Tuning a minibinder against FmdE, one swap at a time

The starting design is a helical minibinder of 66 residues that lays its third helix against FmdE, a protein of the molybdenum formylmethanofuran dehydrogenase operon from Intestinibacter.

Target sequence: MKFDKELWEKVTEFHGHKCPGIAMGFKMCEAVVLEMDVNTLEDEVICISENKTCPVDAVRFIFGCTEDNQKLEIRPSDNLAFSFFNKVNGEKLKVQLRELNKDKKMDKNECMNYILNANPFDLVVFSEPVFGF

Starting binder: SREALLEKVVELYPDAFEDFKRRNGIRDASDDEKEEFAFQNYDEVADMLYFLGERDLLAELRRRFR

On that helix, binder D43, E44 and D47 meet the target around C19, T53 and P55, while binder M48, Y50 and F51 cover a largely nonpolar surface. The binder's first helix reaches target K105 and K108, and arginines toward its C terminus pair with target D78 and E99.

Nothing here is measured in a lab: all structures and effects on binding are computed. Each step makes one swap in the binder and compares it with the baseline, the best design so far.

Step 1 is D47S. Binder D47 rests against target G21, M24 and P55 and hydrogen-bonds to T53. Is the swap predicted to give the target a stronger partner than the baseline?

Result: No, a much weaker one, and D47 stays. The variant has no reliably modelled placement on the target. Serine is shorter and uncharged, so it probably cannot reproduce the fit of the aspartate.

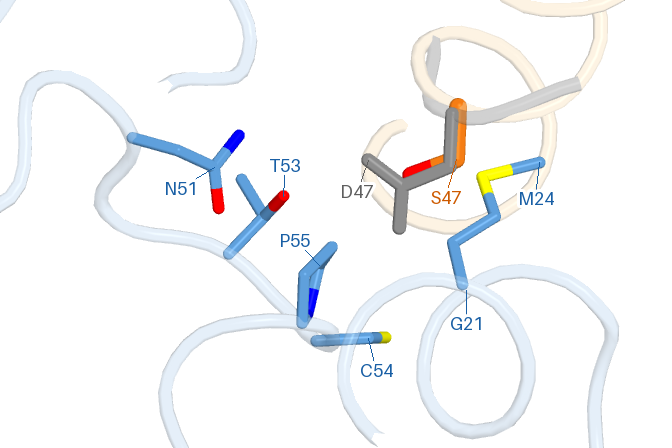
Binder D47S near target G21, M24, T53 and P55, with the old side chain gray, the new one orange and target residues blue. Throughout, dashed lines are the polar contacts of just the one model drawn; the description keeps to bonds found in a majority of the models.

Step 2 is R62L. Binder R62, on the fourth helix, touches target D78 and forms a salt bridge with it. Is predicted binding worse or better with leucine?

Result: Neither; it is about unchanged, and the baseline stands. Leucine makes no lasting target contact, but hydrogen bonds appear from binder E44 to target H17 and from binder R55 to target N79 and the D78 backbone. These may offset the lost bridge.

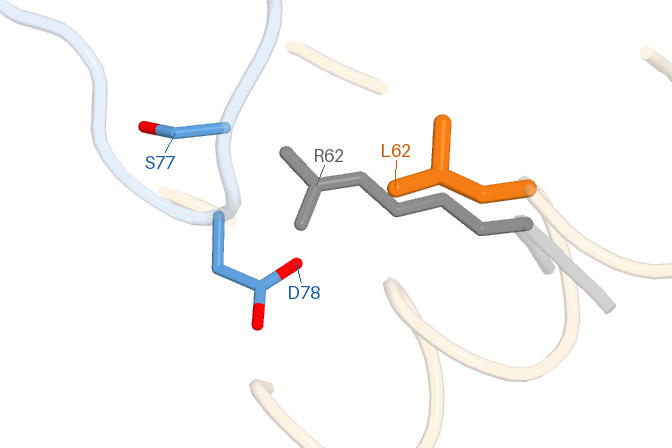
Binder R62L beside target S77 and D78.

Step 3 is M48A. Binder M48, on the third helix, lies against target P20 and C111. Is the computed effect on affinity enhancing, neutral or detrimental?

Result: Enhancing, and M48A enters the baseline. Alanine has no persistent contact of its own, but its neighbors adjust. Binder L12 reaches target D107, binder F51 reaches target M106, and binder D47 bonds to the backbone of target C54, while a few other contacts drop out. Removing methionine's bulk may let the helix settle more comfortably.

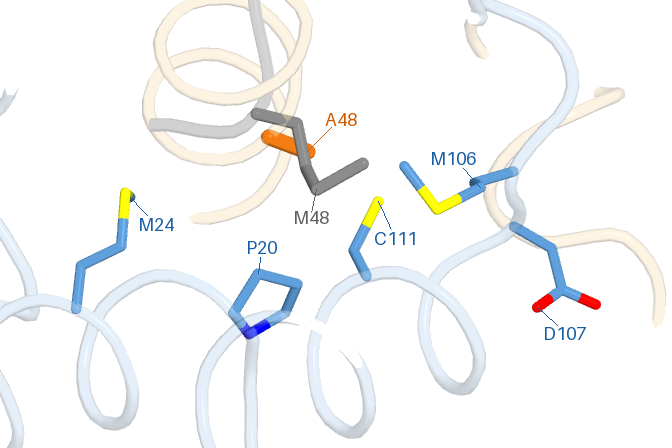
Binder M48A among target P20, M24, M106 and C111.

Step 4 is E44A. Binder E44, on the third helix, now touches target H17 and C19, hydrogen-bonds to H17 and forms a salt bridge with K108. In the prediction, does alanine improve binding, or is it a liability?

Result: It is a serious liability, and E44 stays. No convincing bound arrangement emerges. A methyl group supplies neither a charge nor a hydrogen-bond acceptor, which likely accounts for the loss.

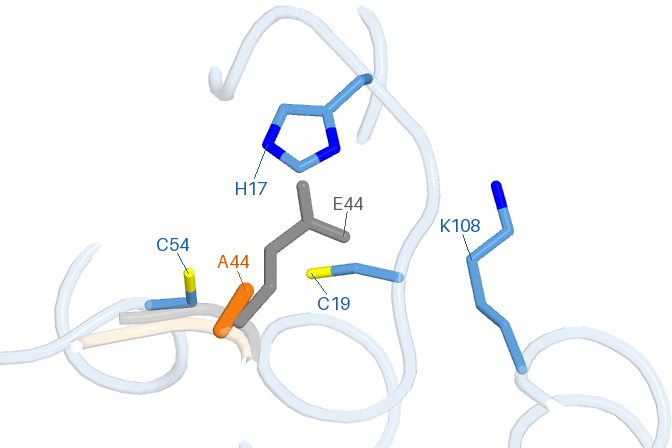
Binder E44A with target H17, C19, C54 and K108.

Step 5 is F51M. Binder F51, late in the third helix, nestles among target M24, M106, C111, Y114 and I115. Would the methionine variant be preferred for engaging the target?

Result: No, the baseline is predicted to bind far better and is kept. Methionine touches nearly the same target residues, with L100 in place of M106, so the contacts alone do not explain the gap. A broad, rigid ring may fill this hydrophobic pocket better than a flexible chain.

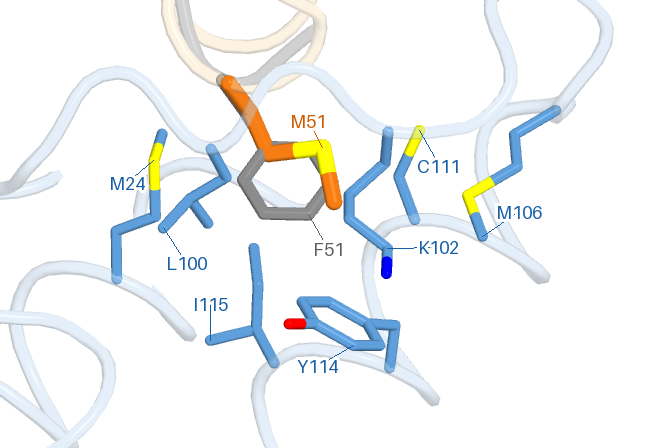
Binder F51M among target M24, L100, M106, C111, Y114 and I115.

Step 6 is Y50E. Binder Y50, on the third helix, lies across target N79, L80 and L97 and hydrogen-bonds to the L80 backbone. Would you expect glutamate to help the binder engage?

Result: No, it is expected to hinder engagement, and Y50 stays. Glutamate keeps both interactions with target L80 but no longer touches N79 or L97. This suggests that the ring's packing matters beyond the hydrogen bond.

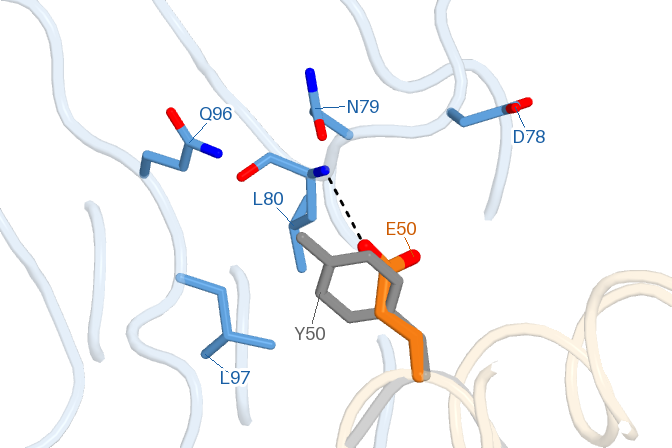
Binder Y50E beside target N79, L80 and L97.

Step 7 is R62Y. In this baseline, binder R62 meets target D78 through packing, a salt bridge and a hydrogen bond to its backbone. Does tyrosine give the target a stronger predicted partner?

Result: No, a weaker one, so R62 remains. Tyrosine finds no stable contact. Leucine also gives up target D78, at no evident cost in the earlier baseline, so the lost bridge is an incomplete explanation. The ring's bulk or the changed background may contribute.

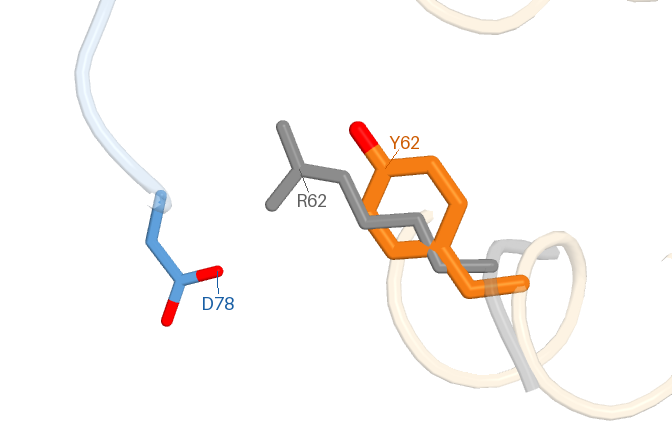
Binder R62Y beside target D78.

Step 8 is E44F, which replaces the glutamate touching target H17, C19 and K108 with an aromatic ring. Is modelled binding worse or better?

Result: Far worse, and the swap is dropped. The variant cannot be placed on the target with confidence. Small and large nonpolar side chains both fare badly here, which points to the carboxylate as the useful feature.

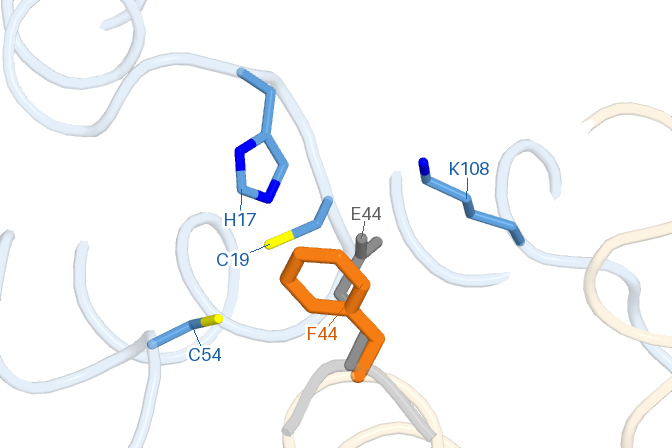
Binder E44F with target H17, C19, C54 and K108.

Step 9 is R66A. Binder R66, the last residue, pairs with target D78 in the starting design but has no regular partner in the baseline. How would you classify the predicted effect on affinity: enhancing, neutral or detrimental?

Result: Neutral, and the baseline stands. Alanine has no partner either. Binder E54 loses touch with target K104 and binder R62 loses some contact with target D78, apparently at little cost.

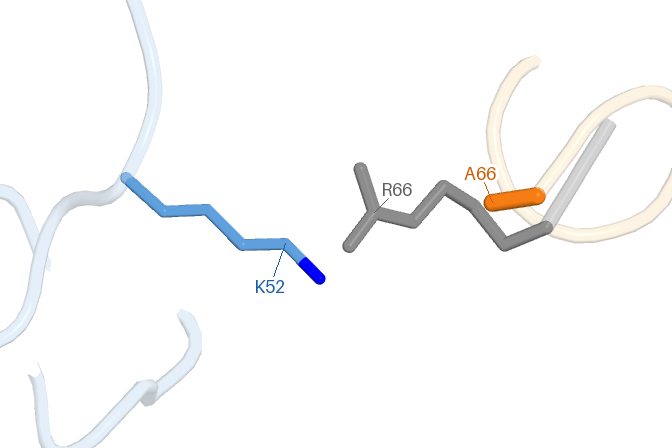
Binder R66A shown with target K52.

Step 10 is L12I. Binder L12, ending the first helix, leans on target D107 and shares a backbone-to-backbone hydrogen bond with target K108. Does isoleucine improve computed binding, or is it a liability?

Result: It improves predicted binding, and the baseline becomes M48A+L12I. The backbone bond persists and no new contact appears, so the cause is not evident. Branching nearer the backbone may simply suit the local shape.

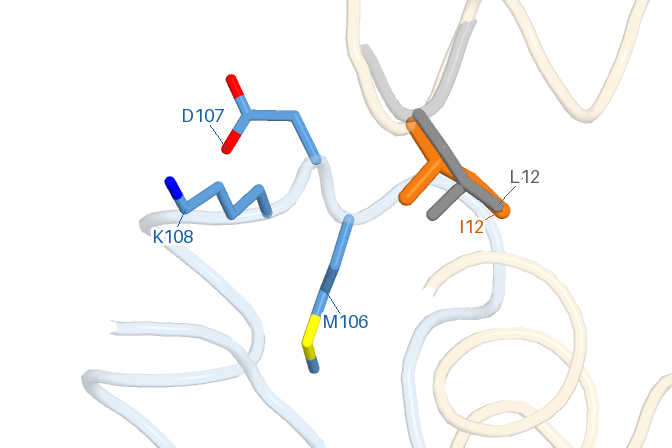
Binder L12I beside target M106, D107 and K108.

Step 11 is L52E. Binder L52, closing the third helix, sits against target K104 and C111. Would the glutamate variant be preferred over the baseline?

Result: No, the baseline is predicted to bind better, and L52 stays. Glutamate forms a salt bridge with target K102, but the binder shifts. Its hydrogen bonds from K8, I12 and E44 are lost, and binder D15 comes near the like charge of target D107. The new charge pairing seems not to repay the disturbed seating.

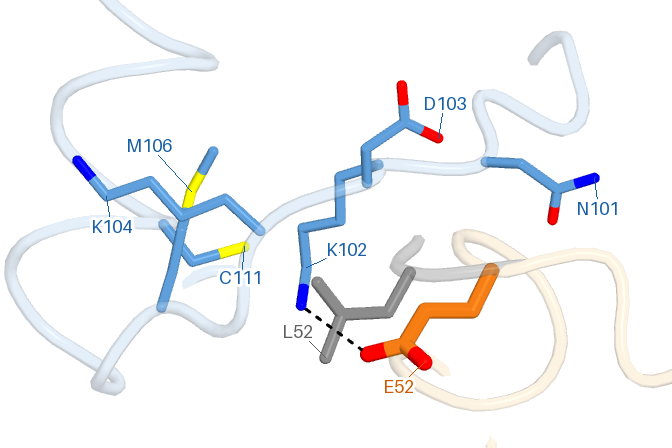
Binder L52E near target K102, K104, M106 and C111.

Step 12 is Y13R. Binder Y13, in the loop after the first helix, rests on target K108. Should arginine help this binder engage the target?

Result: No, it is predicted to hinder engagement severely, and Y13 stays. There is no dependable model of the complex to inspect. Plausibly, a ring that cushions the lysine gives way to a positive charge that repels it.

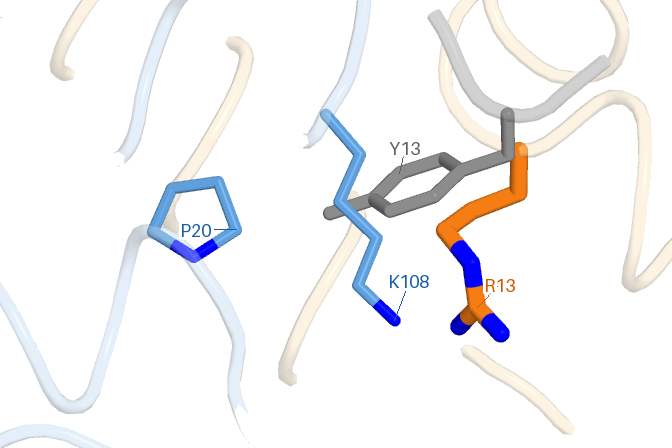
Binder Y13R with target P20 and K108.

Step 13 is G53D. Binder G53, in the loop between the third and fourth helices, hydrogen-bonds through its backbone to target K104. Is aspartate computed to give the target a stronger partner?

Result: No, a far weaker one, and G53 stays. Where the variant would sit is uncertain. Glycine permits backbone angles that other residues adopt less easily, so aspartate may distort this turn.

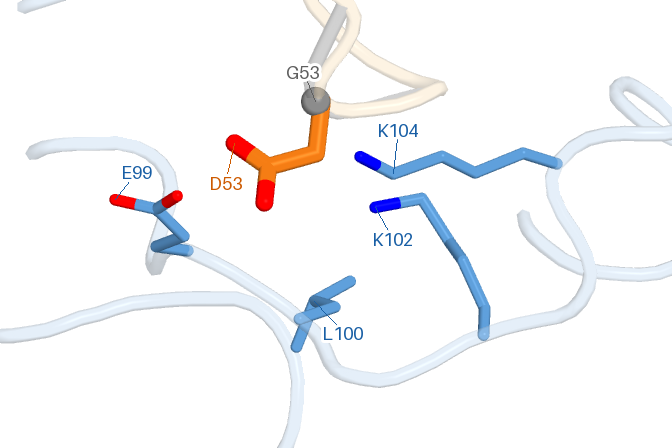
Binder G53D, overlaid on the earlier design's pose, near target E99, L100, K102 and K104.

Step 14 is A16D. Binder A16, on the second helix, makes no consistent contact with the target. Is predicted binding worse or better with aspartate?

Result: Better, and the baseline becomes M48A+L12I+A16D. The aspartate forms a salt bridge with target K108. The gain probably comes from adding a complementary charge at a position with no existing contact to sacrifice.

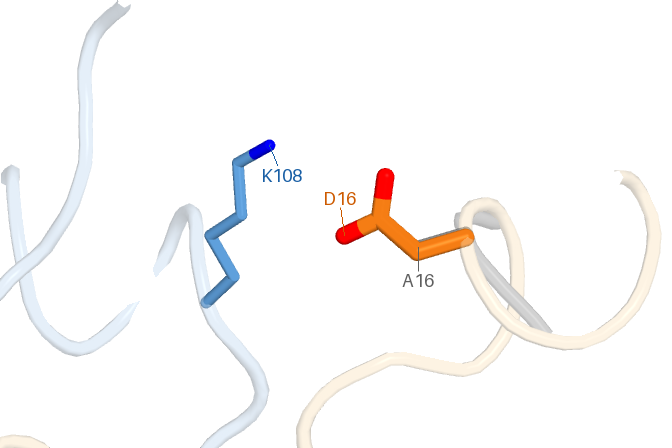
Binder A16D beside target K108.

Step 15 is I12N. In the current baseline, binder I12 touches target D107 and holds the backbone bond to target K108. Is the modelled effect on affinity enhancing, neutral or detrimental?

Result: Strongly detrimental, and I12 stays. Asparagine keeps the backbone bond but loses the contact with target D107. Among other rearrangements, binder F51 lets go of target K102. A nonpolar side chain at position 12 may help seat the binder along this target loop.

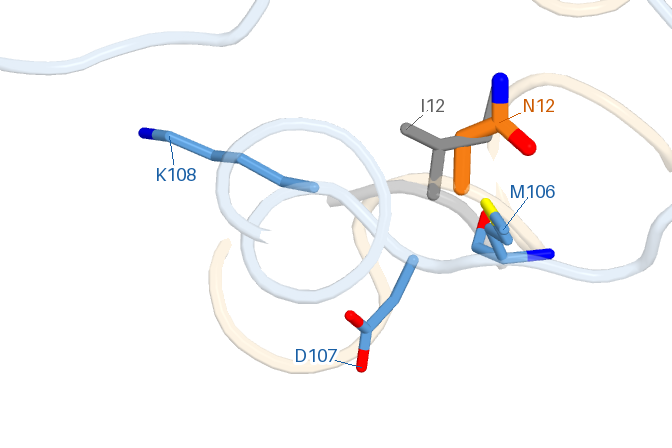
Binder I12N beside target M106, D107 and K108.

Step 16 is I12Q, which puts a longer amide in place of the isoleucine next to target D107 and K108. Is it predicted to improve binding, or to be a liability?

Result: It is a major liability, and the baseline stands. The backbone bond again survives without the packing on target D107. Despite some gains elsewhere, binder F51 loses target K102 and binder L52 loses target M106. Both amides fare poorly, so polarity is a likelier cause than length.

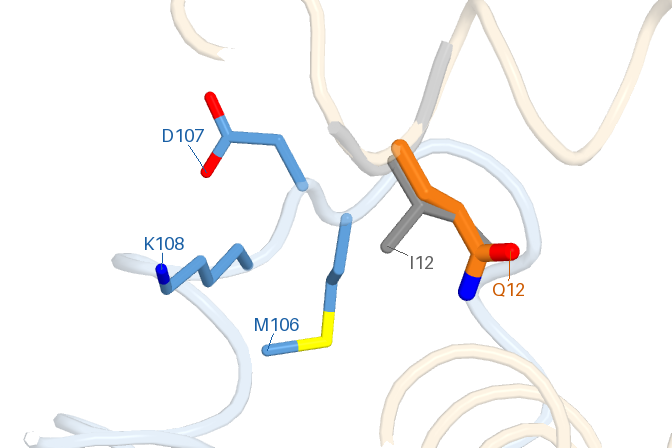
Binder I12Q beside target M106, D107 and K108.

The best design overall is L12I+A16D+M48A. It is predicted to bind far better than the start, and its interface is modelled with confidence.

Final binder: SREALLEKVVEIYPDDFEDFKRRNGIRDASDDEKEEFAFQNYDEVADALYFLGERDLLAELRRRFR

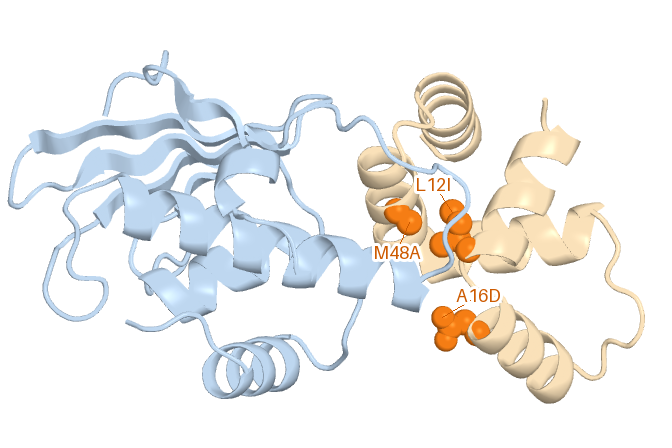
The whole final complex, with the target pale blue, the binder pale orange and the side chains of L12I+A16D+M48A as orange spheres.

The predictions favor a binder anchored by its third helix. That means carboxylates at E44 and D47, facing target H17 and T53, an aromatic Y50 across target N79, L80 and L97, and the F51 ring in the pocket lined by target M24, C111, Y114 and I115. Around these, they favor a small residue at binder position 48, a nonpolar L52 and glycine at 53. A second patch surrounds target K108, with hydrophobic I12, aromatic Y13 and acidic D16 on the binder. Toward the C terminus, binder R66 appears dispensable, and position 62 tolerates leucine in one baseline but not tyrosine in another.

The predictions argue against removing the central carboxylates or rings, placing amides at binder position 12, bringing a positive charge beside target K108, or adding acids at binder positions 52 and 53, even with target lysines close by.